Biochemist: Which surface does the binder cover? The target is a bacterial integron gene cassette protein, and the binder is a nanobody.

Target sequence: MTPERFNEIVGEIKDRFGVESEFEEEIEDIPEGKLSGIIFVTPVGKMKLEFSRTPSVVDSKTIYSKLQGSAGDTEYTYDLDDIKYSMKAYKDENGEWIEVEKTGLF

Starting nanobody: QVQLQESGGGLVQAGGSLRLSCAASGTDLSIYYVGWYRQAPGKEREFVATISTGGSTIYADSVKGRFTISRDNAKNTVYLQMNSLKPEDTAVYYCAVALEGRIFPPYWGQGTQVTVSS

In silico complex, binder last:
């Protein structure tokens, strides 16, 4: 899944069904991480598409100061040149977002 | 191959009523979810109403209480009864059908024009 393909899918949805809302959020604690998506209504019900953009994690380290003076935090190292993309689809089932298989949807 | 034909559009004064029909050929419409959508010039297409295979309905807030979607499986047709029409309801109206879990490609009709004059 690429950003270009996701934008094509969003364009088709806007042309065919319209959208109720769009959203884009930065992902907390992930440099250049973004979560975006749309909510729209199809003949089979209300749906949501989510698209995530996250840099690859290439290393992680536990950071501590002293045995009793610190809880160890995990520090991540990201490769900002190696971006992972993911798309998930959901259907509204009685007010709850239920993930659906996206194969054959698009 | 599913083919859909909308009809029943036209010119009507504000406060009036129209009934749109979406007739299907080439398939049995009873297995499909059916939706009505509309598009005014210069605007994005928007959702109006849907009806499930079992008759459950969903309406856009802007039409709730004024529009009623229904299906007559014996006539292989879905209807949109539009009452208390307003100028902002002016648009081309399209019907679309989909199977549960298979949204694309949706089957669309060609559209029917509804014009509401003040």
């Amino acid at each position: 899944m690429t950003p270009e393909r996701f934008n094509e899918i969003v364009g088709e949805i806007k042309d065919r069904f319209g959208v109720e809302s769009e959203f884009e959020e930065e992902i907390e604690d992930i440099p250049e991480g973004k979560l975006s998506g749309i909510i729209f209504v199809t003949p089979v019900g209300k749906m949501k598409l989510e698209f995530s953009r996250t840099p690859s994690v290439v290393d992680s380290k536990t950071i501590y100061s002293k045995l009793q003076g610190s809880a160890g935090d995990t520090e991540y190292t990201y490769d900002l040149d190696d971006i992972k993309y993911s798309m998930k689809a959901y259907k509204d089932e009685n007010g709850e977002w239920i993930e659906v298989e996206k194969t054959g949807l698009f | 191959q599913v083919q859909l034909q909308e009809s029943g559009g036209g010119l009507v004064q504000a406060g009036g009523s129209l009934r749109l029909s979406c007739a299907a050929s080439g398939t049995d419409l009873s297995i499909y979810y059916v939706g009505w959508y509309r598009q005014a010039p210069g605007k994005e297409r928007e959702f109006v109403a849907t009806i499930s295979t079992g008759g459950s309905t969903i309406y856009a807030d802007s039409v709730k209480g004024r529009f009623t979607i229904s299906r007559d499986n014996a006539k292989n047709t879905v209807y949109l009864q539009m009452n208390s029409l307003k100028p902002e309801d002016t648009a081309v109206y399209y019907c679309a059908v989909a199977l549960e879990g298979r949204i694309f490609p949706p089957y669309w009709g060609q559209g029917t024009q509804v014009t509401v004059s003040s």

Structural biologist: It covers a largely hydrophobic patch formed by a helix carrying target Arg16 and Phe17, a strand and loop from Phe40 to Val44, and the tail ending in Leu105 and Phe106. The nanobody uses its CDR loops and framework side chains. Numbering is sequential along each chain, not an antibody scheme. Every structure and effect here is a computed prediction, untested by experiment.

Biochemist: What does p.Tyr33Ser+p.Gly101Glu do to the starting nanobody?

Structural biologist: Predicted affinity increases, making this candidate the incumbent, the best design so far and the base for further replacements. In CDR1, Ser33 lies against target Pro43 and Val44 as tyrosine does. Position 101 in CDR3 has no persistent contact either way. Binder Phe104 gains target Phe40, while binder Ile103 loses target Leu105. These shifts don't clearly explain the gain, and neither replacement can take the credit alone.

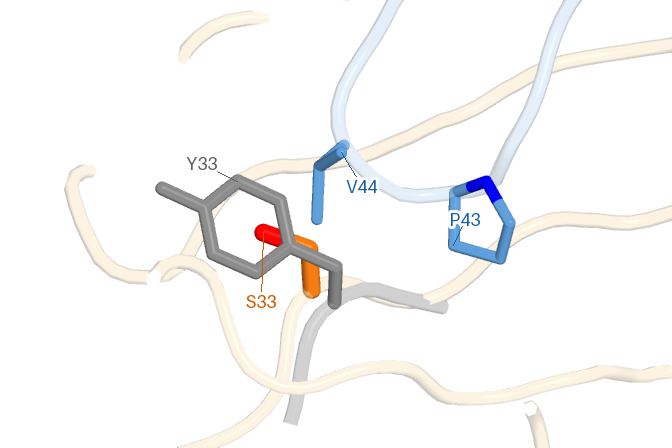
The p.Tyr33Ser replacement beside target Pro43 and Val44, with the old side chain gray, the new one orange and target residues blue. Throughout, dashed lines are the polar contacts of just the one model drawn; some don't hold up in repeat predictions, and the text doesn't count them.

Biochemist: What about p.Ala96Tyr?

Structural biologist: It is predicted to be strongly deleterious, so the incumbent stays. Ala96, at the base of CDR3, only grazes target Pro43. Tyrosine reaches target Arg16 and Phe17 and hydrogen-bonds to the Arg16 backbone. However, binder Trp108 loses Phe17 and binder Tyr37 loses target Thr42, so the ring may be disturbing the framework's packing in this setting.

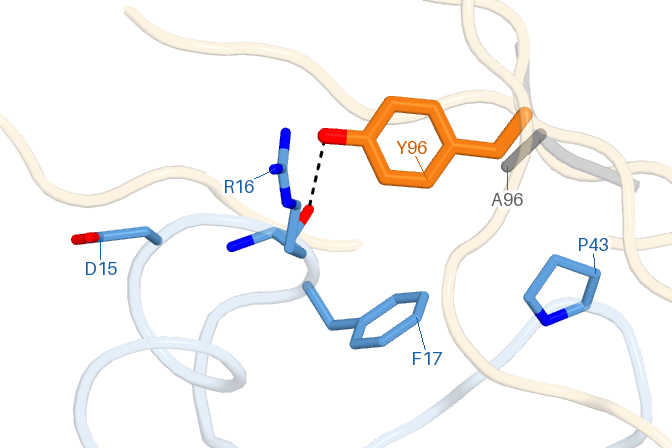
The p.Ala96Tyr replacement with target Asp15, Arg16, Phe17 and Pro43.

Biochemist: And p.Ser33Tyr+p.Ile58Leu?

Structural biologist: The pair is predicted to be neutral and isn't kept. Either residue at 33 rests on target Pro43 and Val44, suggesting that a ring adds little there. In CDR2, position 58 stays peripheral, brushing target Gly45 as isoleucine and Val41 as leucine.

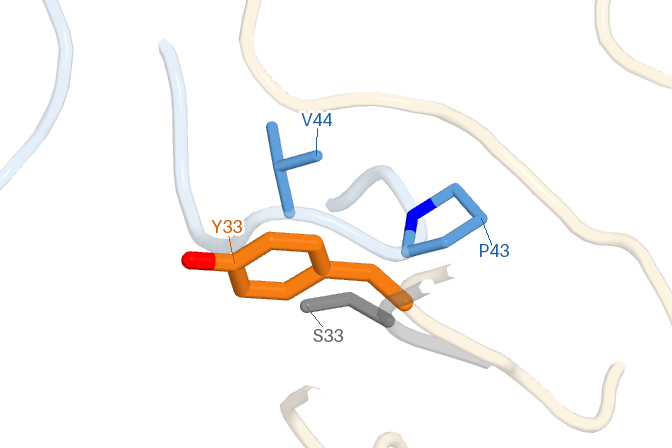
The p.Ser33Tyr replacement next to target Pro43 and Val44.

Biochemist: How does p.Ile58Asn+p.Ala96Tyr+p.Leu99Gln+p.Glu101Gly fare?

Structural biologist: This combination is predicted to be beneficial and becomes the incumbent. Asn58 has no lasting contact, and Gln99 skims target Val44 as leucine does. Tyr96 again meets target Arg16 and Phe17, now without the hydrogen bond. The restored Gly101 forms a backbone hydrogen bond with target Leu105. So does binder Ile103, which also trades target Val44 for packing on Phe40 and Leu105. Glycine's flexibility may let CDR3 pair with the tail, though no replacement is isolated. The effect of Tyr96 seems to depend on its surroundings.

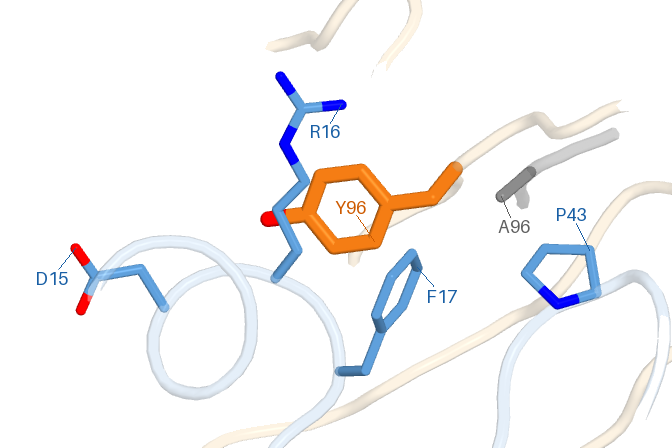
The p.Ala96Tyr replacement among target Asp15, Arg16, Phe17 and Pro43.

Biochemist: What follows from p.Gly101Asp+p.Ile103Val?

Structural biologist: Predicted affinity decreases, and the incumbent holds. Both backbone hydrogen bonds to target Leu105 disappear, and Asp101 merely brushes target Gly104. Valine, one carbon shorter than isoleucine, keeps target Thr42 and Leu105 and picks up Phe17, but loses Phe40, Met47 and Phe106. Weaker backbone pairing and a less well filled hydrophobic site could both contribute.

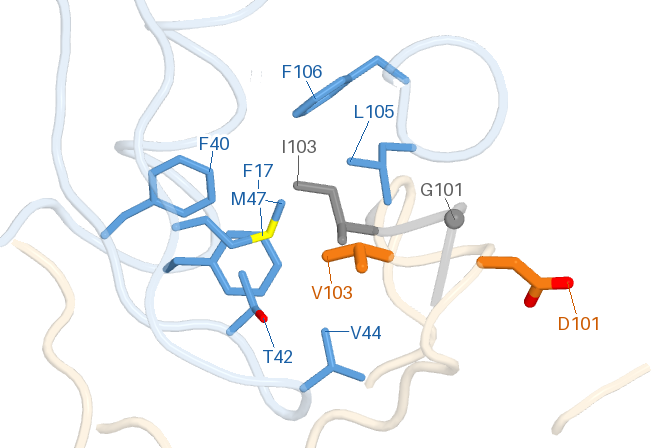
The p.Gly101Asp+p.Ile103Val replacements with target Phe17, Phe40, Thr42, Val44, Met47, Leu105 and Phe106.

Biochemist: What happens with p.Pro105Phe?

Structural biologist: Predicted affinity increases, and this is the new incumbent. In CDR3, the backbone of Pro105 hydrogen-bonds to target Arg16, whereas Phe105 hardly contacts that residue. Meanwhile binder Ile103 gains target Phe17. The new ring does little at the interface, so the benefit may be indirect, perhaps because removing proline's backbone constraint lets the loop settle better.

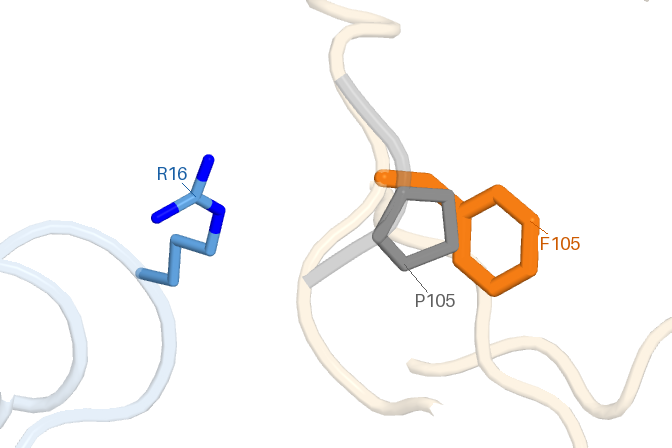
The p.Pro105Phe replacement near target Arg16.

Biochemist: And p.Asn58Asp+p.Tyr96Leu+p.Glu100Asp+p.Phe104Leu?

Structural biologist: Together they are predicted to be neutral, so nothing carries forward. Position 58 remains marginal, and Asp100 preserves glutamate's salt bridge to target Lys91. Leu96 contacts target Arg16 and Phe17, where the incumbent's tyrosine now contacts only Arg16. Leu104 retains target Glu12, Arg16, Phe17 and Phe106 but no longer reaches Ile9 or Ile13. Keeping the charge and the nonpolar packing may be why so little changes.

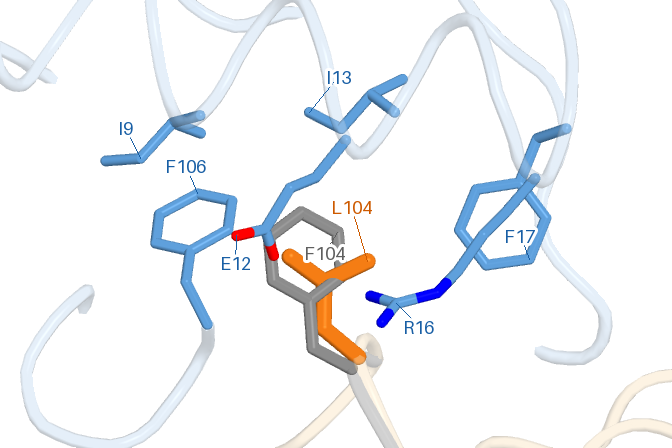
The p.Phe104Leu replacement with target Ile9, Glu12, Ile13, Arg16, Phe17 and Phe106.

Biochemist: What is the outcome of p.Ala98Val+p.Phe104Tyr?

Structural biologist: Predicted affinity decreases sharply, and the candidate is dropped. No reliable binding arrangement emerges, so I can only reason from the incumbent. There, binder Ala98 sits against target Pro43, and binder Phe104 nestles between the helix and target Phe106. Valine's branch might crowd the proline, or tyrosine's hydroxyl might fit poorly among hydrophobic groups.

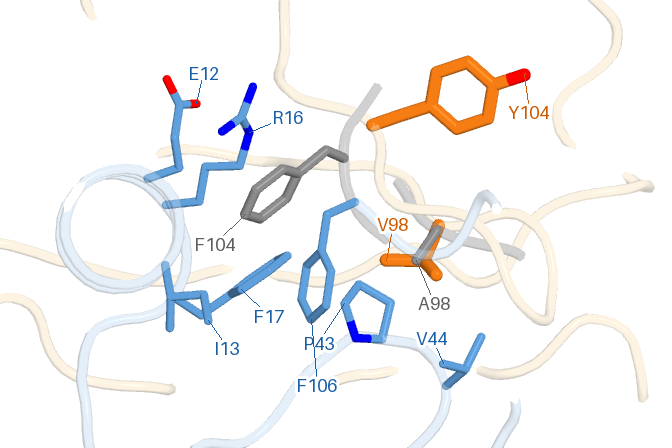
The p.Ala98Val+p.Phe104Tyr variant laid onto the incumbent's pose, with target Glu12, Ile13, Arg16, Phe17, Pro43, Val44 and Phe106.

Biochemist: What about p.Phe104Leu alone?

Structural biologist: It leaves predicted affinity essentially unchanged, and Phe104 stays. Leucine keeps target Glu12, Arg16 and Phe106 but gives up Ile9, Ile13 and Phe17. Possibly in compensation, binder Tyr96 gains target Phe17 and a hydrogen bond to the Asp15 backbone. An aromatic ring appears dispensable at 104 when another hydrophobic group takes its place.

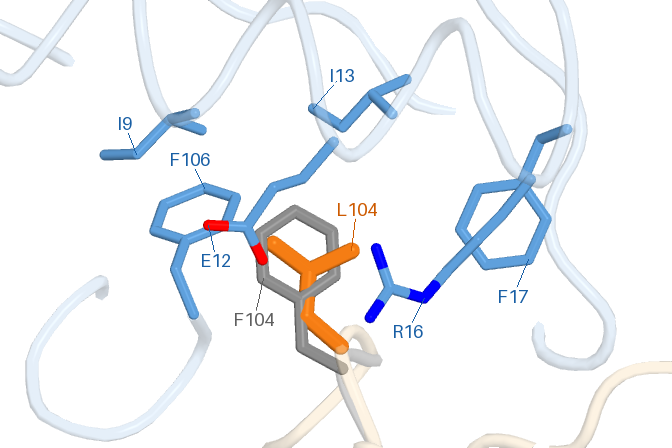
The p.Phe104Leu replacement beside target Ile9, Glu12, Ile13, Arg16, Phe17 and Phe106.

Biochemist: How does p.Tyr96Ser compare?

Structural biologist: Serine is predicted to be deleterious and isn't adopted. It loses tyrosine's packing on target Arg16 and only grazes Pro43. Binder Gly101 also loses its hydrogen bond to target Leu105, and binder Glu100 comes near the like-charged target Glu93. In this background, a short side chain may leave CDR3 poorly supported against the helix.

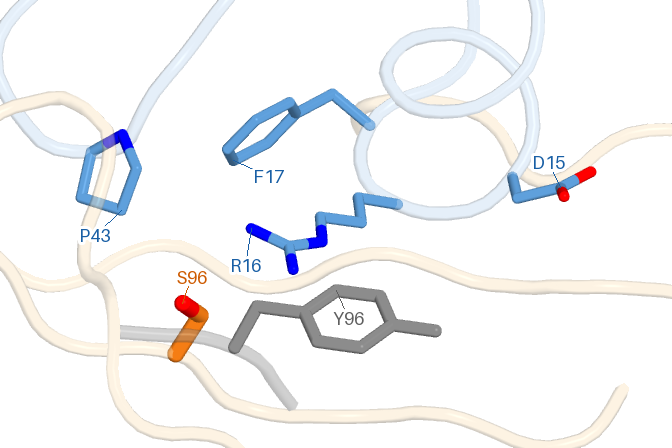
The p.Tyr96Ser replacement with target Asp15, Arg16, Phe17 and Pro43.

Biochemist: And p.Tyr96Asn?

Structural biologist: That one is predicted to be neutral, leaving the incumbent in place. Asparagine exchanges packing on target Arg16 for a hydrogen bond to its backbone and contact with Phe17. The backbone of binder Phe105 also gains a hydrogen bond to Arg16. A polar residue apparently serves here if it reaches the helix.

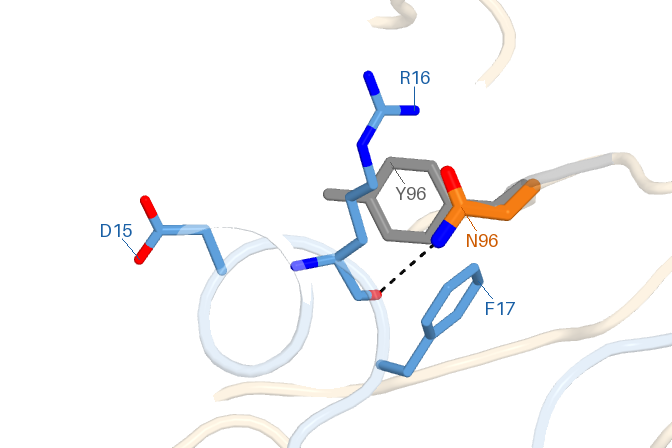
The p.Tyr96Asn replacement near target Asp15, Arg16 and Phe17.

Biochemist: What does p.Arg102Pro+p.Ile103Leu do?

Structural biologist: It is predicted to be severely deleterious and is set aside. The complex can't be modelled with confidence. In the incumbent, binder Arg102 only skims target Gly104 and Leu105, but it lies between the residues that hydrogen-bond to the tail. Proline could distort that backbone, or leucine's different branching could spoil the fit of Ile103 against target Phe40, Thr42 and Met47.

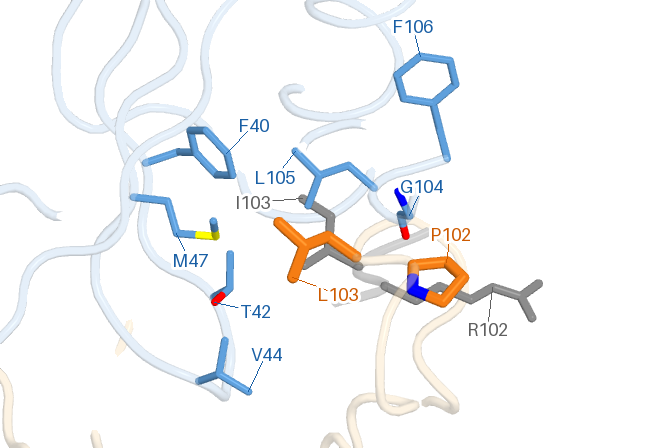
The p.Arg102Pro+p.Ile103Leu replacements with target Phe40, Thr42, Val44, Met47, Gly104, Leu105 and Phe106.

Biochemist: What about p.Tyr96Leu by itself?

Structural biologist: Predicted affinity holds about level, so tyrosine is retained. Leucine keeps the contact with target Arg16 and adds Phe17, while binder Arg45 and Phe105 gain hydrogen bonds to Arg16. Alongside serine and asparagine, this suggests that reach matters more than aromaticity in the present background.

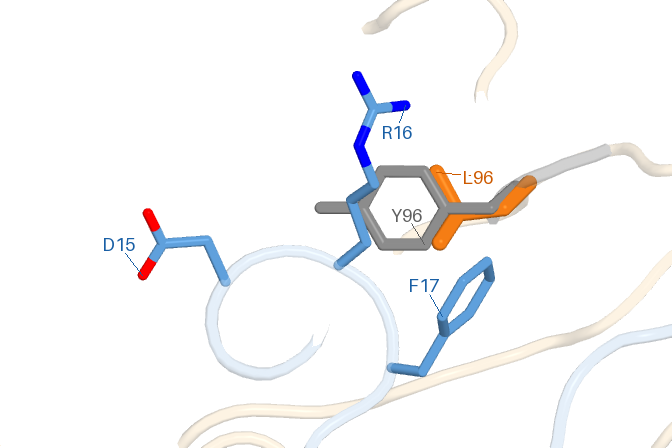
The p.Tyr96Leu replacement beside target Asp15, Arg16 and Phe17.

Biochemist: And p.Gly35Ala+p.Gly101Ile?

Structural biologist: Predicted affinity decreases greatly, and both glycines stay. The candidate has no dependable pose. In the incumbent, Gly35 of CDR1 lightly touches target Pro43, and Gly101 hydrogen-bonds to target Leu105. A methyl at 35 may lack room, or a branched residue at 101 may hinder the backbone pairing.

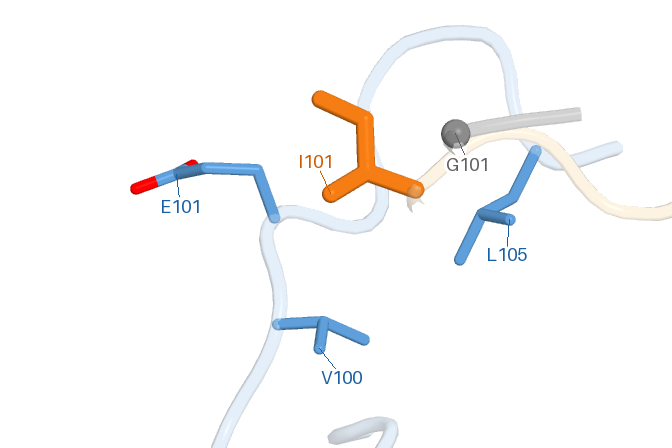
The p.Gly101Ile replacement with target Val100, Glu101 and Leu105.

Biochemist: How about p.Gly35His+p.Asn58Glu+p.Tyr96Trp+p.Arg102Lys?

Structural biologist: The set is predicted to be highly deleterious, so the incumbent remains. Again the binder's placement is uncertain. Positions 58 and 102 make only glancing contacts in the incumbent, so I suspect the added bulk of His35 near target Pro43, or of Trp96 near target Arg16. The four effects can't be separated.

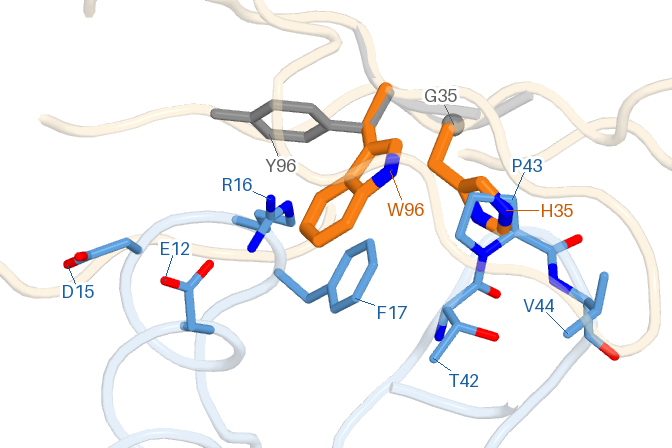
The variant with p.Gly35His+p.Tyr96Trp laid onto the incumbent's pose, with target Glu12, Asp15, Arg16, Phe17, Thr42, Pro43 and Val44.

Biochemist: What comes of p.Ser33Gly+p.Tyr96Phe+p.Gly101Arg+p.Phe104Leu?

Structural biologist: A large decrease in affinity is predicted, and the candidate isn't kept. Gly33 and Phe96 make no stable contact, and Arg101 brushes target Glu101 instead of bonding to Leu105. Leu104 leaves the helix for target Gly104, and binder Ile103 loses target Phe17 and Thr42. The binder seems to have shifted. Since Leu104 is tolerated alone, the other replacements or the combination are likelier causes.

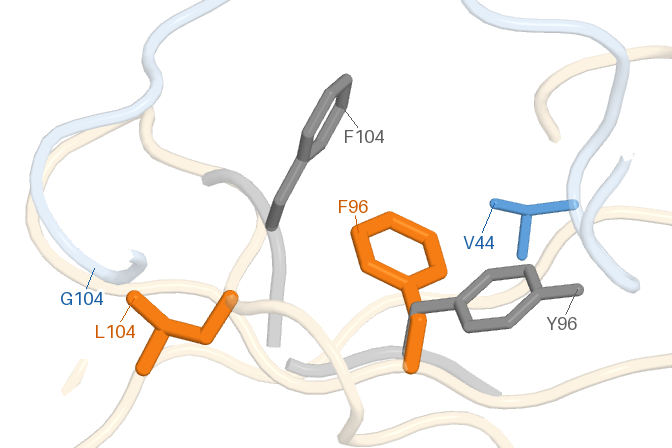
The p.Tyr96Phe+p.Phe104Leu replacements, with the old binder laid onto the new pose and target Val44 and Gly104 drawn.

Biochemist: Which design is best overall?

Structural biologist: The incumbent, which differs from the start by p.Tyr33Ser+p.Ile58Asn+p.Ala96Tyr+p.Leu99Gln+p.Pro105Phe. Its predicted affinity is far higher, and its interface is modelled with confidence.

Final nanobody: QVQLQESGGGLVQAGGSLRLSCAASGTDLSIYSVGWYRQAPGKEREFVATISTGGSTNYADSVKGRFTISRDNAKNTVYLQMNSLKPEDTAVYYCYVAQEGRIFFPYWGQGTQVTVSS

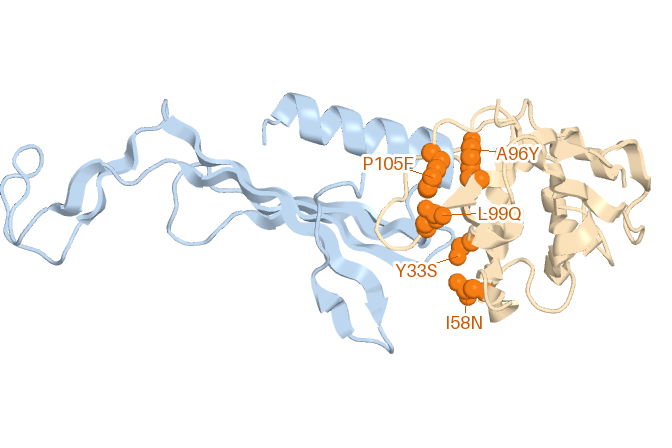
The whole final complex, with the target pale blue, the binder pale orange and side chains that differ from the start as orange spheres.

Biochemist: So what does this target want from a binder?

Structural biologist: The predictions favor a hydrophobic CDR3 whose backbone pairs with the target's tail. Binder Ile103 fills the site around target Phe17, Phe40, Thr42 and Met47, and it joins Gly101 in hydrogen-bonding to target Leu105. Position 104 suits phenylalanine or leucine against the helix, and 105 does better as phenylalanine than proline. An acid at 100 meets target Lys91. With the final loop, position 96 favors tyrosine, leucine or asparagine over serine, although tyrosine is costly in an earlier setting.

Binder Tyr37, Arg45, Phe47 and Trp108 supply framework contacts, and Ser33, Thr50 and Ala98 surround target Pro43. The predictions argue for caution with added bulk at 35, 98 or 101, proline at 102, substitutes for Ile103 and tyrosine at 104, though each of those warnings rests on candidates with several replacements.